Scientist: A loop tryptophan stands out on this target, a DUF6922 domain-containing protein from Sphingobacteriaceae: a large aromatic surface, with charged helix residues nearby. The binder is an antibody Fv.

The target's sequence is: MIHKVSRPDLPKVLFWDFDFDRLDWHRSYRTIIERVLDKGSPSEWEEMIRFYGRENVIEALKKNITYLSDMTMEAVCKYFQLSKEMLKCYTKKQSGQGHWH

The starting design, VH and VL, is: VH: EVQLQESGPSLVKPSQTLSLTCSVTGDSSTSSGRSWIRKFPGNKLEYMGYIDDDGDTYYHPSLKSRISITRDTSKNQHYLQLSSVTTEDTATYYCANISFDYWGEGTLVTVSA VL: DIVLTQSPATLSVTPGDSVSLSCRASQSVGRFLHWYQQKSHESPRLLIKYADELMSGIPSRFSGSGSGTDFTLSINSVETEDFGMYFCQQTRQPPATFGGGTKLEIK

The two are predicted to dock like this:
């Protein structure tokens, strides 16, 4: 690629609480993915996936994304064809909800 | 190093308009957008709204009819106006960058007859 | 608006004690929960962003945990400079909202 696009085409209002023009889209990927999965439209999901790459988003879901709501978790599993047990947020939720002593 | 500072009258009469300025000093801020927050007696913090780099604003719904947040980019200043004030608007007013990393020192505004 | 409820309202401790401050959200805020310290006559100071990310320059005795609706700020071995107010804040959606605060005071 001669010149890499520096940021995804996502609306500023989705990131109202970020310093948007100085956001490091690569270093902050965890928080950005969490925000887009939580609040983004289907087209905004597609743009996020285009920017980071599908495999990188799946890897983040497996290893780095520690929270998604139940509804978002179901949508993610359907969209990416993953089981809940593959998601970091699911395994963390199960350990937090256990009566393990 | 970025520093924010609020300025304006410390005493405002009921029904008047409260007007505050947020100034920045030091190097360029990490953001040209600003949020305004106030702290009431009794330690209750209320988010009031923001203005972003493009000049687009958001106002808390409870304040929307009385609030105006504006800026002058040539002076690197941001402004808060709150109209039709009552004694319930007595608070310490803060400006902050939009990501809340930097806060001003705050300025107490008392609304009293 | 998302309501944040902090407990306890006041903690009276001796320096060296370890403490935990609670913040509960009325609906999920994910990890978009932040912690501030405010000492008398000072502006709020951001301690922790995104539930558990310690800000640069903040002592390592501070830590945050939680996600969704239940969050904790922990201070390991309280120092005398730690006394003051602690607020949680959510930024999952506008308007940003703050908890009522916990006062950490010397016993």
């Amino acid at each position: 690629m001669i010149h890499k696009v520096s940021r995804p085409d996502l609306p500023k209002v989705l990131f109202w609480d970020f310093d948007f023009d100085r956001l490091d889209w690569h270093r902050s990927y965890r928080t950005i993915i969490e925000r887009v999965l939580d609040k983004g439209s289907p087209s905004e999901w597609e743009e996020m996936i285009r920017f980071y790459g599908r495999e990188n988003v799946i890897e983040a879901l497996k290893k780095n994304i520690t929270y998604l709501s139940d509804m978002t978790m179901e949508a993610v599993c359907k969209y990416f064809q993953l089981s809940k047990e593959m998601l970091k947020c699911y395994t963390k939720k199960q350990s937090g909800q256990g009566h393990w002593h | 190093e970025v520093q924010l500072q609020e300025s304006g009258p410390s005493l405002v009469k009921p029904s008047q308009t409260l007007s505050l300025t947020c100034s920045v000093t030091g190097d360029s801020s990490t953001s040209s957008g600003r949020s305004w927050i106030r702290k009431f007696p009794g330690n209750k913090l209320e988010y009031m709204g923001y203005i972003d780099d493009d000049g687009d604003t958001y106002y808390h719904p409870s304040l929307k009819s009385r609030i105006s947040i504006t800026r002058d980019t040539s002076k690197n200043q941001h402004y808060l106006q709150l109209s039709s004030v009552t004694t319930e608007d007595t608070a310490t007013y803060y400006c902050a960058n939009i990501s809340f990393d930097y806060w001003g020192e705050g300025t107490l505004v008392t609304v009293s007859a | 608006d998302i309501v944040l409820t902090q407990s306890p309202a006041t903690l009276s401790v001796t320096p060296g004690d370890s403490v935990s401050l609670s913040c509960r959200a009325s609906q999920s805020v994910g990890r978009f929960l932040h912690w501030y310290q405010q000492k008398s006559h000072e502006s709020p100071r951001l301690l922790i962003k995104y539930a558990d990310e310690l800000m640069s320059g903040i002592p390592s005795r501070f830590s945050g945990s939680g996600s969704g609706t239940d969050f904790t700020l922990s201070i390991n071995s309280v120092e005398t400079e730690d006394f003051g107010m602690y607020f949680c804040q959510q930024t999952r959606q506008p308007p940003a909202t703050f908890g009522g605060g916990t006062k950490l005071e010397i016993k």

How does this Fv meet that tryptophan, and how far can we trust the picture?

Colleague: Residues are numbered sequentially along each chain. The tryptophan is target Trp16, and VH Tyr50 and VL Thr91, Pro94 and Ala96 all pack against it. Around it, VL Arg31 pairs with target Glu34, VL Arg92 with target Asp38, and VH Asp54 with target Lys12. As for trust, every structure and every change in binding here is a model's calculation, and none of it was measured.

Scientist: The first round has two edits in CDR-L3: VL Thr91 to Trp and VL Pro94 to Met. How do they fare?

Colleague: Together they are predicted to be harmful, so the starting design stays the baseline. Thr91 packs on target Trp16 and Asp17 and hydrogen-bonds to Asp17, while its backbone bonds to Arg35. Trp91 keeps the packing but loses both of those bonds, its backbone bonding to Trp16 instead. Met94 still packs on Trp16, and VL Gln93 loses its hydrogen bond to Lys39. The lost polar contacts may outweigh a new salt bridge from VL Asp52 to target Arg30, though the pair can't be separated.

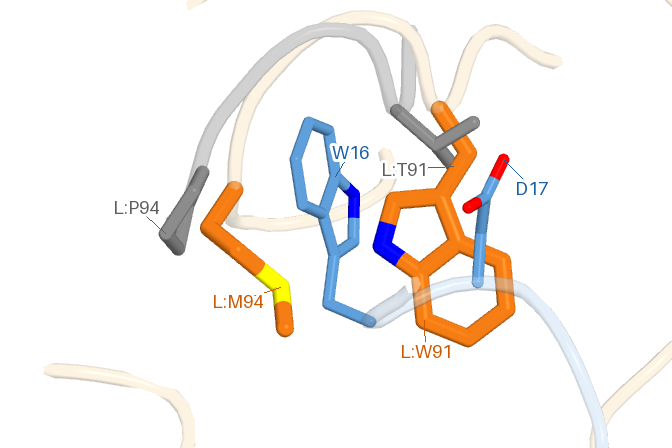
Close-up of VL Thr91 to Trp and Pro94 to Met, with the old side chains in gray, the new ones in orange and target Trp16 and Asp17 in blue. Only one of the repeated predictions is pictured each time, with dashes for its possible hydrogen bonds; the text counts only contacts that most of the models share.

Scientist: Next is a single edit in CDR-H3, VH Ser99 to Arg. What happens?

Colleague: Computed binding goes down sharply, and the baseline stands. Ser99 is a small residue packed on target Phe18. With Arg the model no longer places the complex confidently, so there are no new contacts to read. One plausible reason is that a long, charged side chain suits a spot beside an aromatic ring poorly.

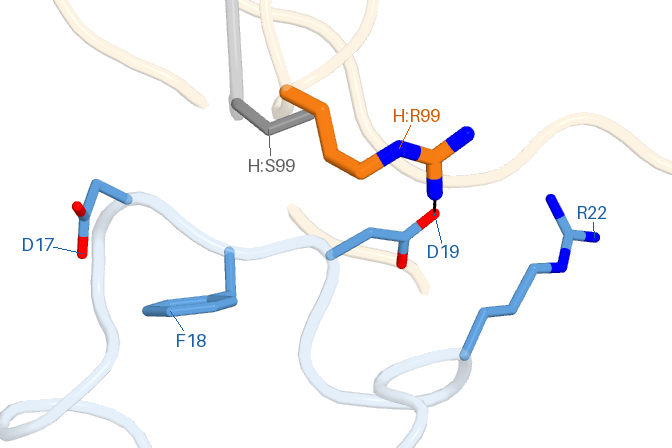
Close-up of VH Ser99 to Arg, with target Asp17, Phe18, Asp19 and Arg22.

Scientist: Then VH Ser28 to Trp, in CDR-H1?

Colleague: This edit is expected to hurt, and it isn't kept. The contacts don't say why: neither Ser28 nor Trp28 holds a steady contact with the target. All that can be said is that a large aromatic here earns no visible partner.

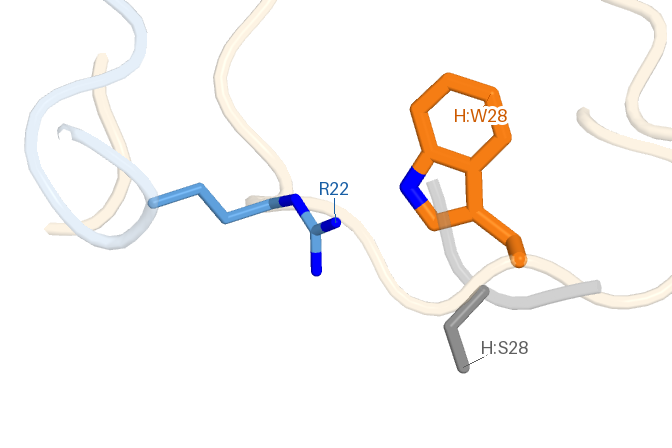
Close-up of VH Ser28 to Trp, with target Arg22.

Scientist: Back in CDR-L3, the edit is VL Gln93 to Tyr. Does the interface tolerate it?

Colleague: No, the modelled interface deteriorates badly, and the baseline is unchanged. Gln93 hydrogen-bonds to target Lys39. With Tyr93 the predicted pose is too uncertain to interpret. Tyr is bulkier and aromatic, so size may be the trouble, but that is a guess.

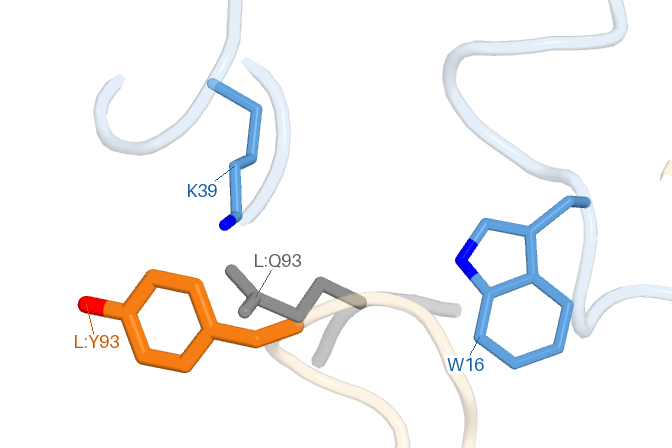
Close-up of VL Gln93 to Tyr, with target Trp16 and Lys39.

Scientist: This round combines three edits: VH Ile98 to Pro in CDR-H3, VL Gly30 to Asn in CDR-L1 and VL Thr91 to Ser in CDR-L3. What is the verdict?

Colleague: The trio is predicted to be helpful, and it becomes the baseline. Asn30 shows the clearest gain: Gly30 only grazes target Tyr67, whereas Asn30 packs on it and hydrogen-bonds to Asp38. Pro98 now packs on target Asp19, where Ile98 made only loose contacts with the loop. Ser91 keeps all of Thr91's contacts. VL Arg31 loses a hydrogen bond to Thr31. Asn's polar side chain, which Gly lacks, may account for part of the gain, but no edit was tested alone.

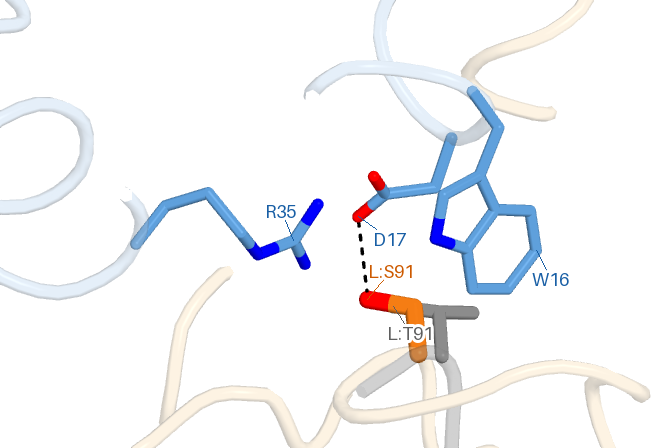
Close-up of VL Thr91 to Ser, with target Trp16, Asp17 and Arg35.

Scientist: Now CDR-H2, with VH Tyr50 to Ile. How does that compare with the new baseline?

Colleague: The edit is predicted to diminish binding, so Tyr50 stays. Tyr50 packs on target Trp16, while Ile50 only grazes it. VH Asp52 gains a salt bridge with target Lys12, which evidently doesn't compensate in the prediction. The likely reason is that an aromatic ring covers a tryptophan better than a smaller aliphatic chain does.

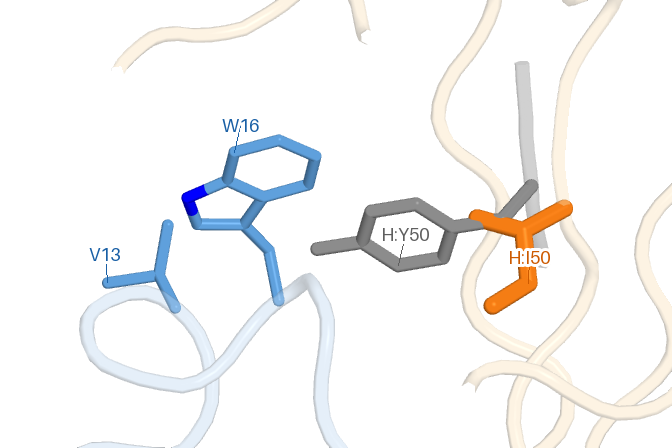
Close-up of VH Tyr50 to Ile, with target Val13 and Trp16.

Scientist: And VL Arg92 to His, in CDR-L3?

Colleague: Computed binding falls a long way, and Arg92 is retained. It forms a salt bridge with target Asp38, despite sitting near the like-charged Lys39. His92 leaves the model without a reliable pose. His is shorter and often uncharged, so a weakened pairing with Asp38 is a reasonable inference.

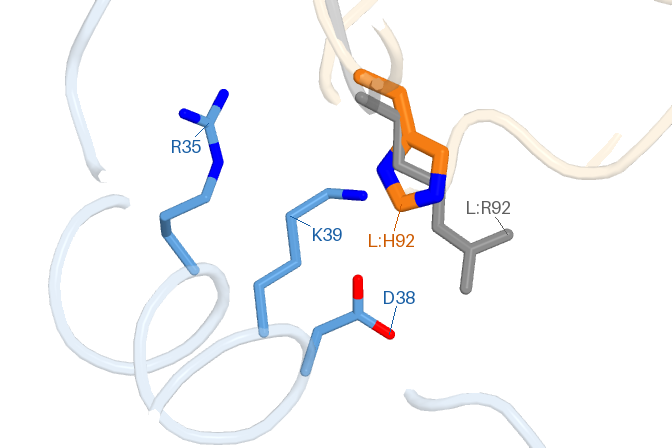
Close-up of VL Arg92 to His, with target Arg35, Asp38 and Lys39.

Scientist: Two VL edits come together here: Arg31 to Ser in CDR-L1 and Ser91 to Leu in CDR-L3. Which way does the prediction go?

Colleague: The modelled interface improves, and both edits join the baseline. Arg31 pairs with target Glu34 but also lies close to the like-charged Arg30; Ser31 only skims Glu34, Thr66 and Tyr67. Leu91 gives up the hydrogen bond to Asp17 but still packs on Trp16 and Asp17, with its backbone bonded to Arg35. Elsewhere, VL Tyr50 gains a hydrogen bond to Asp17, and VL Asp52 a salt bridge with Arg30. Relief of the Arg31–Arg30 repulsion may contribute, though this round can't divide the credit.

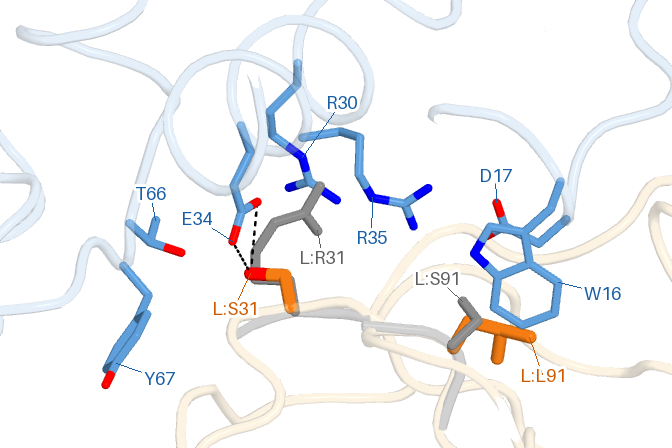
Close-up of VL Arg31 to Ser and Ser91 to Leu, with target Trp16, Asp17, Arg30, Glu34, Arg35, Thr66 and Tyr67.

Scientist: The following round has VH Pro98 to Leu in CDR-H3, VL Phe32 to Trp in CDR-L1 and VL Leu91 to Gly in CDR-L3. What do they do?

Colleague: As a set they are expected to hurt binding severely, and none is carried forward. In the baseline, Phe32 packs on target Thr31, Glu34 and Arg35, Leu91 packs on Trp16 and Asp17, and Pro98 touches the loop lightly. The edited complex has no dependable pose. Gly91 has no side chain to cover Trp16, which may matter, but the blame can't be assigned.

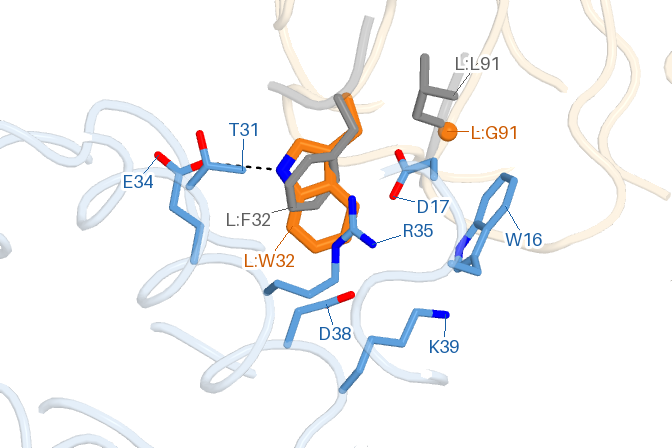
Close-up of VL Phe32 to Trp and Leu91 to Gly, with target Trp16, Asp17, Thr31, Glu34, Arg35, Asp38 and Lys39.

Scientist: Three VL edits next: Tyr50 to Phe in CDR-L2, with Leu91 to Ile and Arg92 to Ala in CDR-L3. Any better?

Colleague: Much worse, by the prediction, so the baseline holds. Phe50 lacks the hydroxyl of Tyr50, which hydrogen-bonds to target Asp17 and packs on Phe18 and Thr31. Ala92 lacks the charge that pairs Arg92 with Asp38. The model can't settle the new interface, so these losses are likely contributors rather than proven causes, and the effect of Ile91 stays unknown.

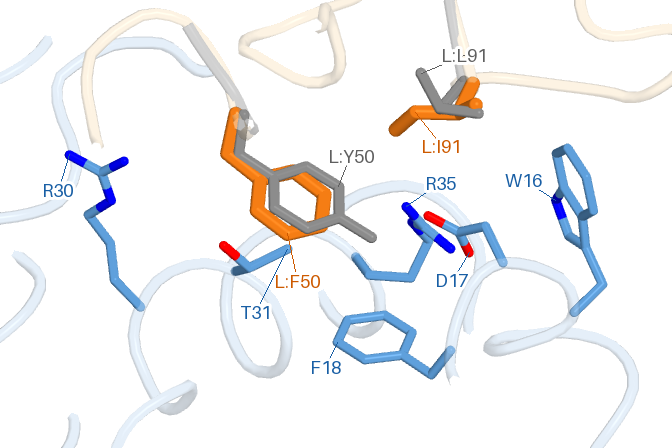
Close-up of VL Tyr50 to Phe and Leu91 to Ile, with target Trp16, Asp17, Phe18, Arg30, Thr31 and Arg35.

Scientist: Over to VH: Ser31 to Gln in CDR-H1 with Ser99 to Thr in CDR-H3. What follows?

Colleague: A large predicted loss, and both serines remain. Ser31 hydrogen-bonds to target Asp19; Gln31 makes only a faint contact with Asp21. Thr99 still packs on Phe18, as Ser99 does. The lost bond may play a part, but it looks small beside so large a drop, and the edits weren't separated.

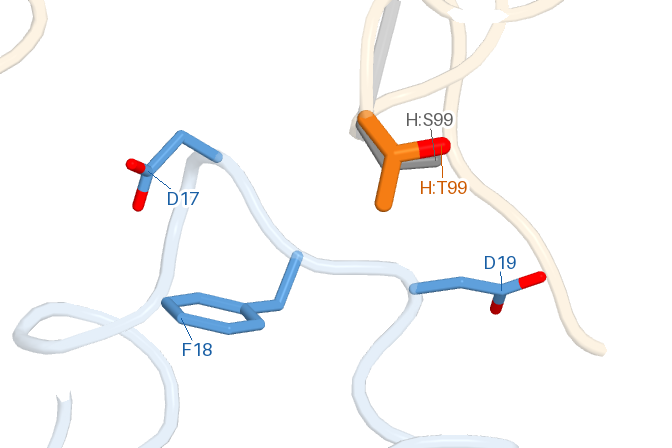
Close-up of VH Ser99 to Thr, with target Asp17, Phe18 and Asp19.

Scientist: In CDR-L1, the edit is VL Ser28 to Arg. Does it matter?

Colleague: It is predicted to boost binding, and Arg28 enters the baseline. Ser28 hydrogen-bonds to target Tyr67. Arg28 trades that for a salt bridge with Asp38 and packing on Ser69, and VL Arg92 now packs on Lys39 too. Opposite charges meeting at Asp38 are the natural explanation, and here the edit stands alone.

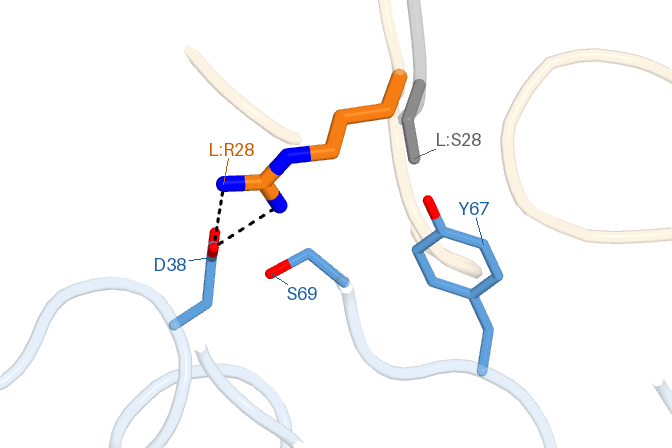
Close-up of VL Ser28 to Arg, with target Asp38, Tyr67 and Ser69.

Scientist: This round returns to CDR-L3 with VL Leu91 to Ser, on its own. What does that show?

Colleague: Computed binding goes down, so Leu91 stays. Ser91 recovers a hydrogen bond to target Asp17 and keeps the packing on Trp16 and Asp17. VH Asp27 and Asn97 also gain polar contacts, with Arg22 and Asp19. But VL Phe32 stops packing on Thr31, and VL Tyr50 loses its bond to Asp17. Leu's greasier side chain probably suits Trp16 better than Ser's.

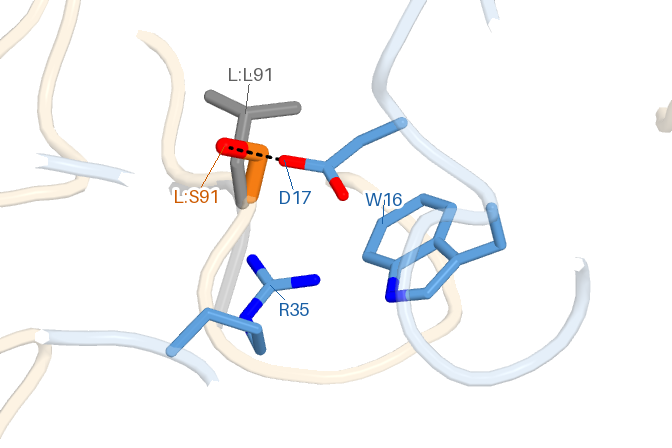
Close-up of VL Leu91 to Ser, with target Trp16, Asp17 and Arg35.

Scientist: And VH Ser31 to Lys, in CDR-H1?

Colleague: It is predicted to be harmless, about level with the baseline, which is kept. Ser31 bonds to target Asp19 through its backbone; Lys31 loses that and merely grazes Asp21. VH Ser99 no longer packs on Phe18, while VH Asp27 gains a salt bridge with Arg22. These gains and losses may roughly cancel.

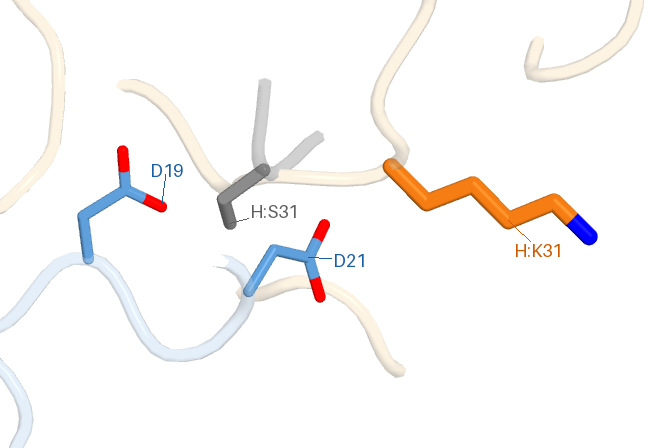
Close-up of VH Ser31 to Lys, with target Asp19 and Asp21.

Scientist: Next, VL Asn30 to His in CDR-L1 with VL Gln93 to Asp in CDR-L3. How do they come out?

Colleague: The pair is expected to hurt, and the baseline stands. His30 keeps the hydrogen bond to target Asp38 and the packing on Tyr67, and Asp93 gains a salt bridge with Lys39. Yet VL Arg28 loses its salt bridge with Asp38 and its packing on Ser69, and VL Arg92 stops packing on Lys39. Losing Arg28's charge pairing is a plausible cost, though either edit could be behind it.

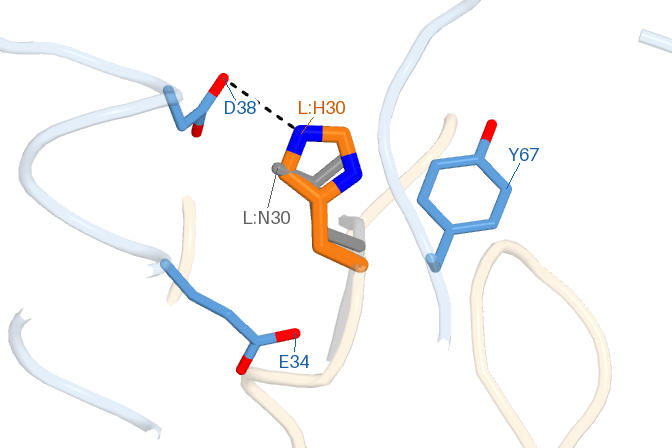
Close-up of VL Asn30 to His, with target Glu34, Asp38 and Tyr67.

Scientist: Which design stands as the best, then?

Colleague: The one with VH Pro98 and VL Arg28, Asn30, Ser31 and Leu91, predicted to bind far better than the start.

Its sequence, VH and VL, is: VH: EVQLQESGPSLVKPSQTLSLTCSVTGDSSTSSGRSWIRKFPGNKLEYMGYIDDDGDTYYHPSLKSRISITRDTSKNQHYLQLSSVTTEDTATYYCANPSFDYWGEGTLVTVSA VL: DIVLTQSPATLSVTPGDSVSLSCRASQRVNSFLHWYQQKSHESPRLLIKYADELMSGIPSRFSGSGSGTDFTLSINSVETEDFGMYFCQQLRQPPATFGGGTKLEIK

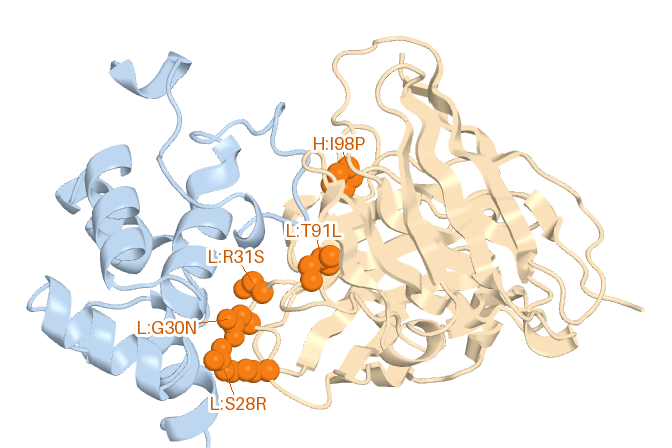
The whole final complex, with the target in pale blue, the binder in pale orange and the side chains that differ from the start as orange spheres.

Scientist: So what does this target want from a binder?

Colleague: The predictions favor a greasy and aromatic cover over Trp16: VH Tyr50 rather than Ile, and VL Leu91 rather than Ser, with VL Pro94 and Ala96 alongside. They favor positive charge facing Asp38, from VL Arg28 and Arg92; His at 92 is predicted to be very costly. VL Asn30 adds polar contact there, though its benefit was seen only in company. VL Tyr50 offers both a ring and a hydroxyl, and VH Asp53 and Asp54 pair with Lys12.

Avoid Arg at VH 99, beside Phe18, and Tyr at VL 93. VH 31 seems more forgiving, since Lys is neutral there, while Gln was tested only alongside another edit. And a new salt bridge or hydrogen bond is no guarantee: several rounds gain one and still lose predicted binding.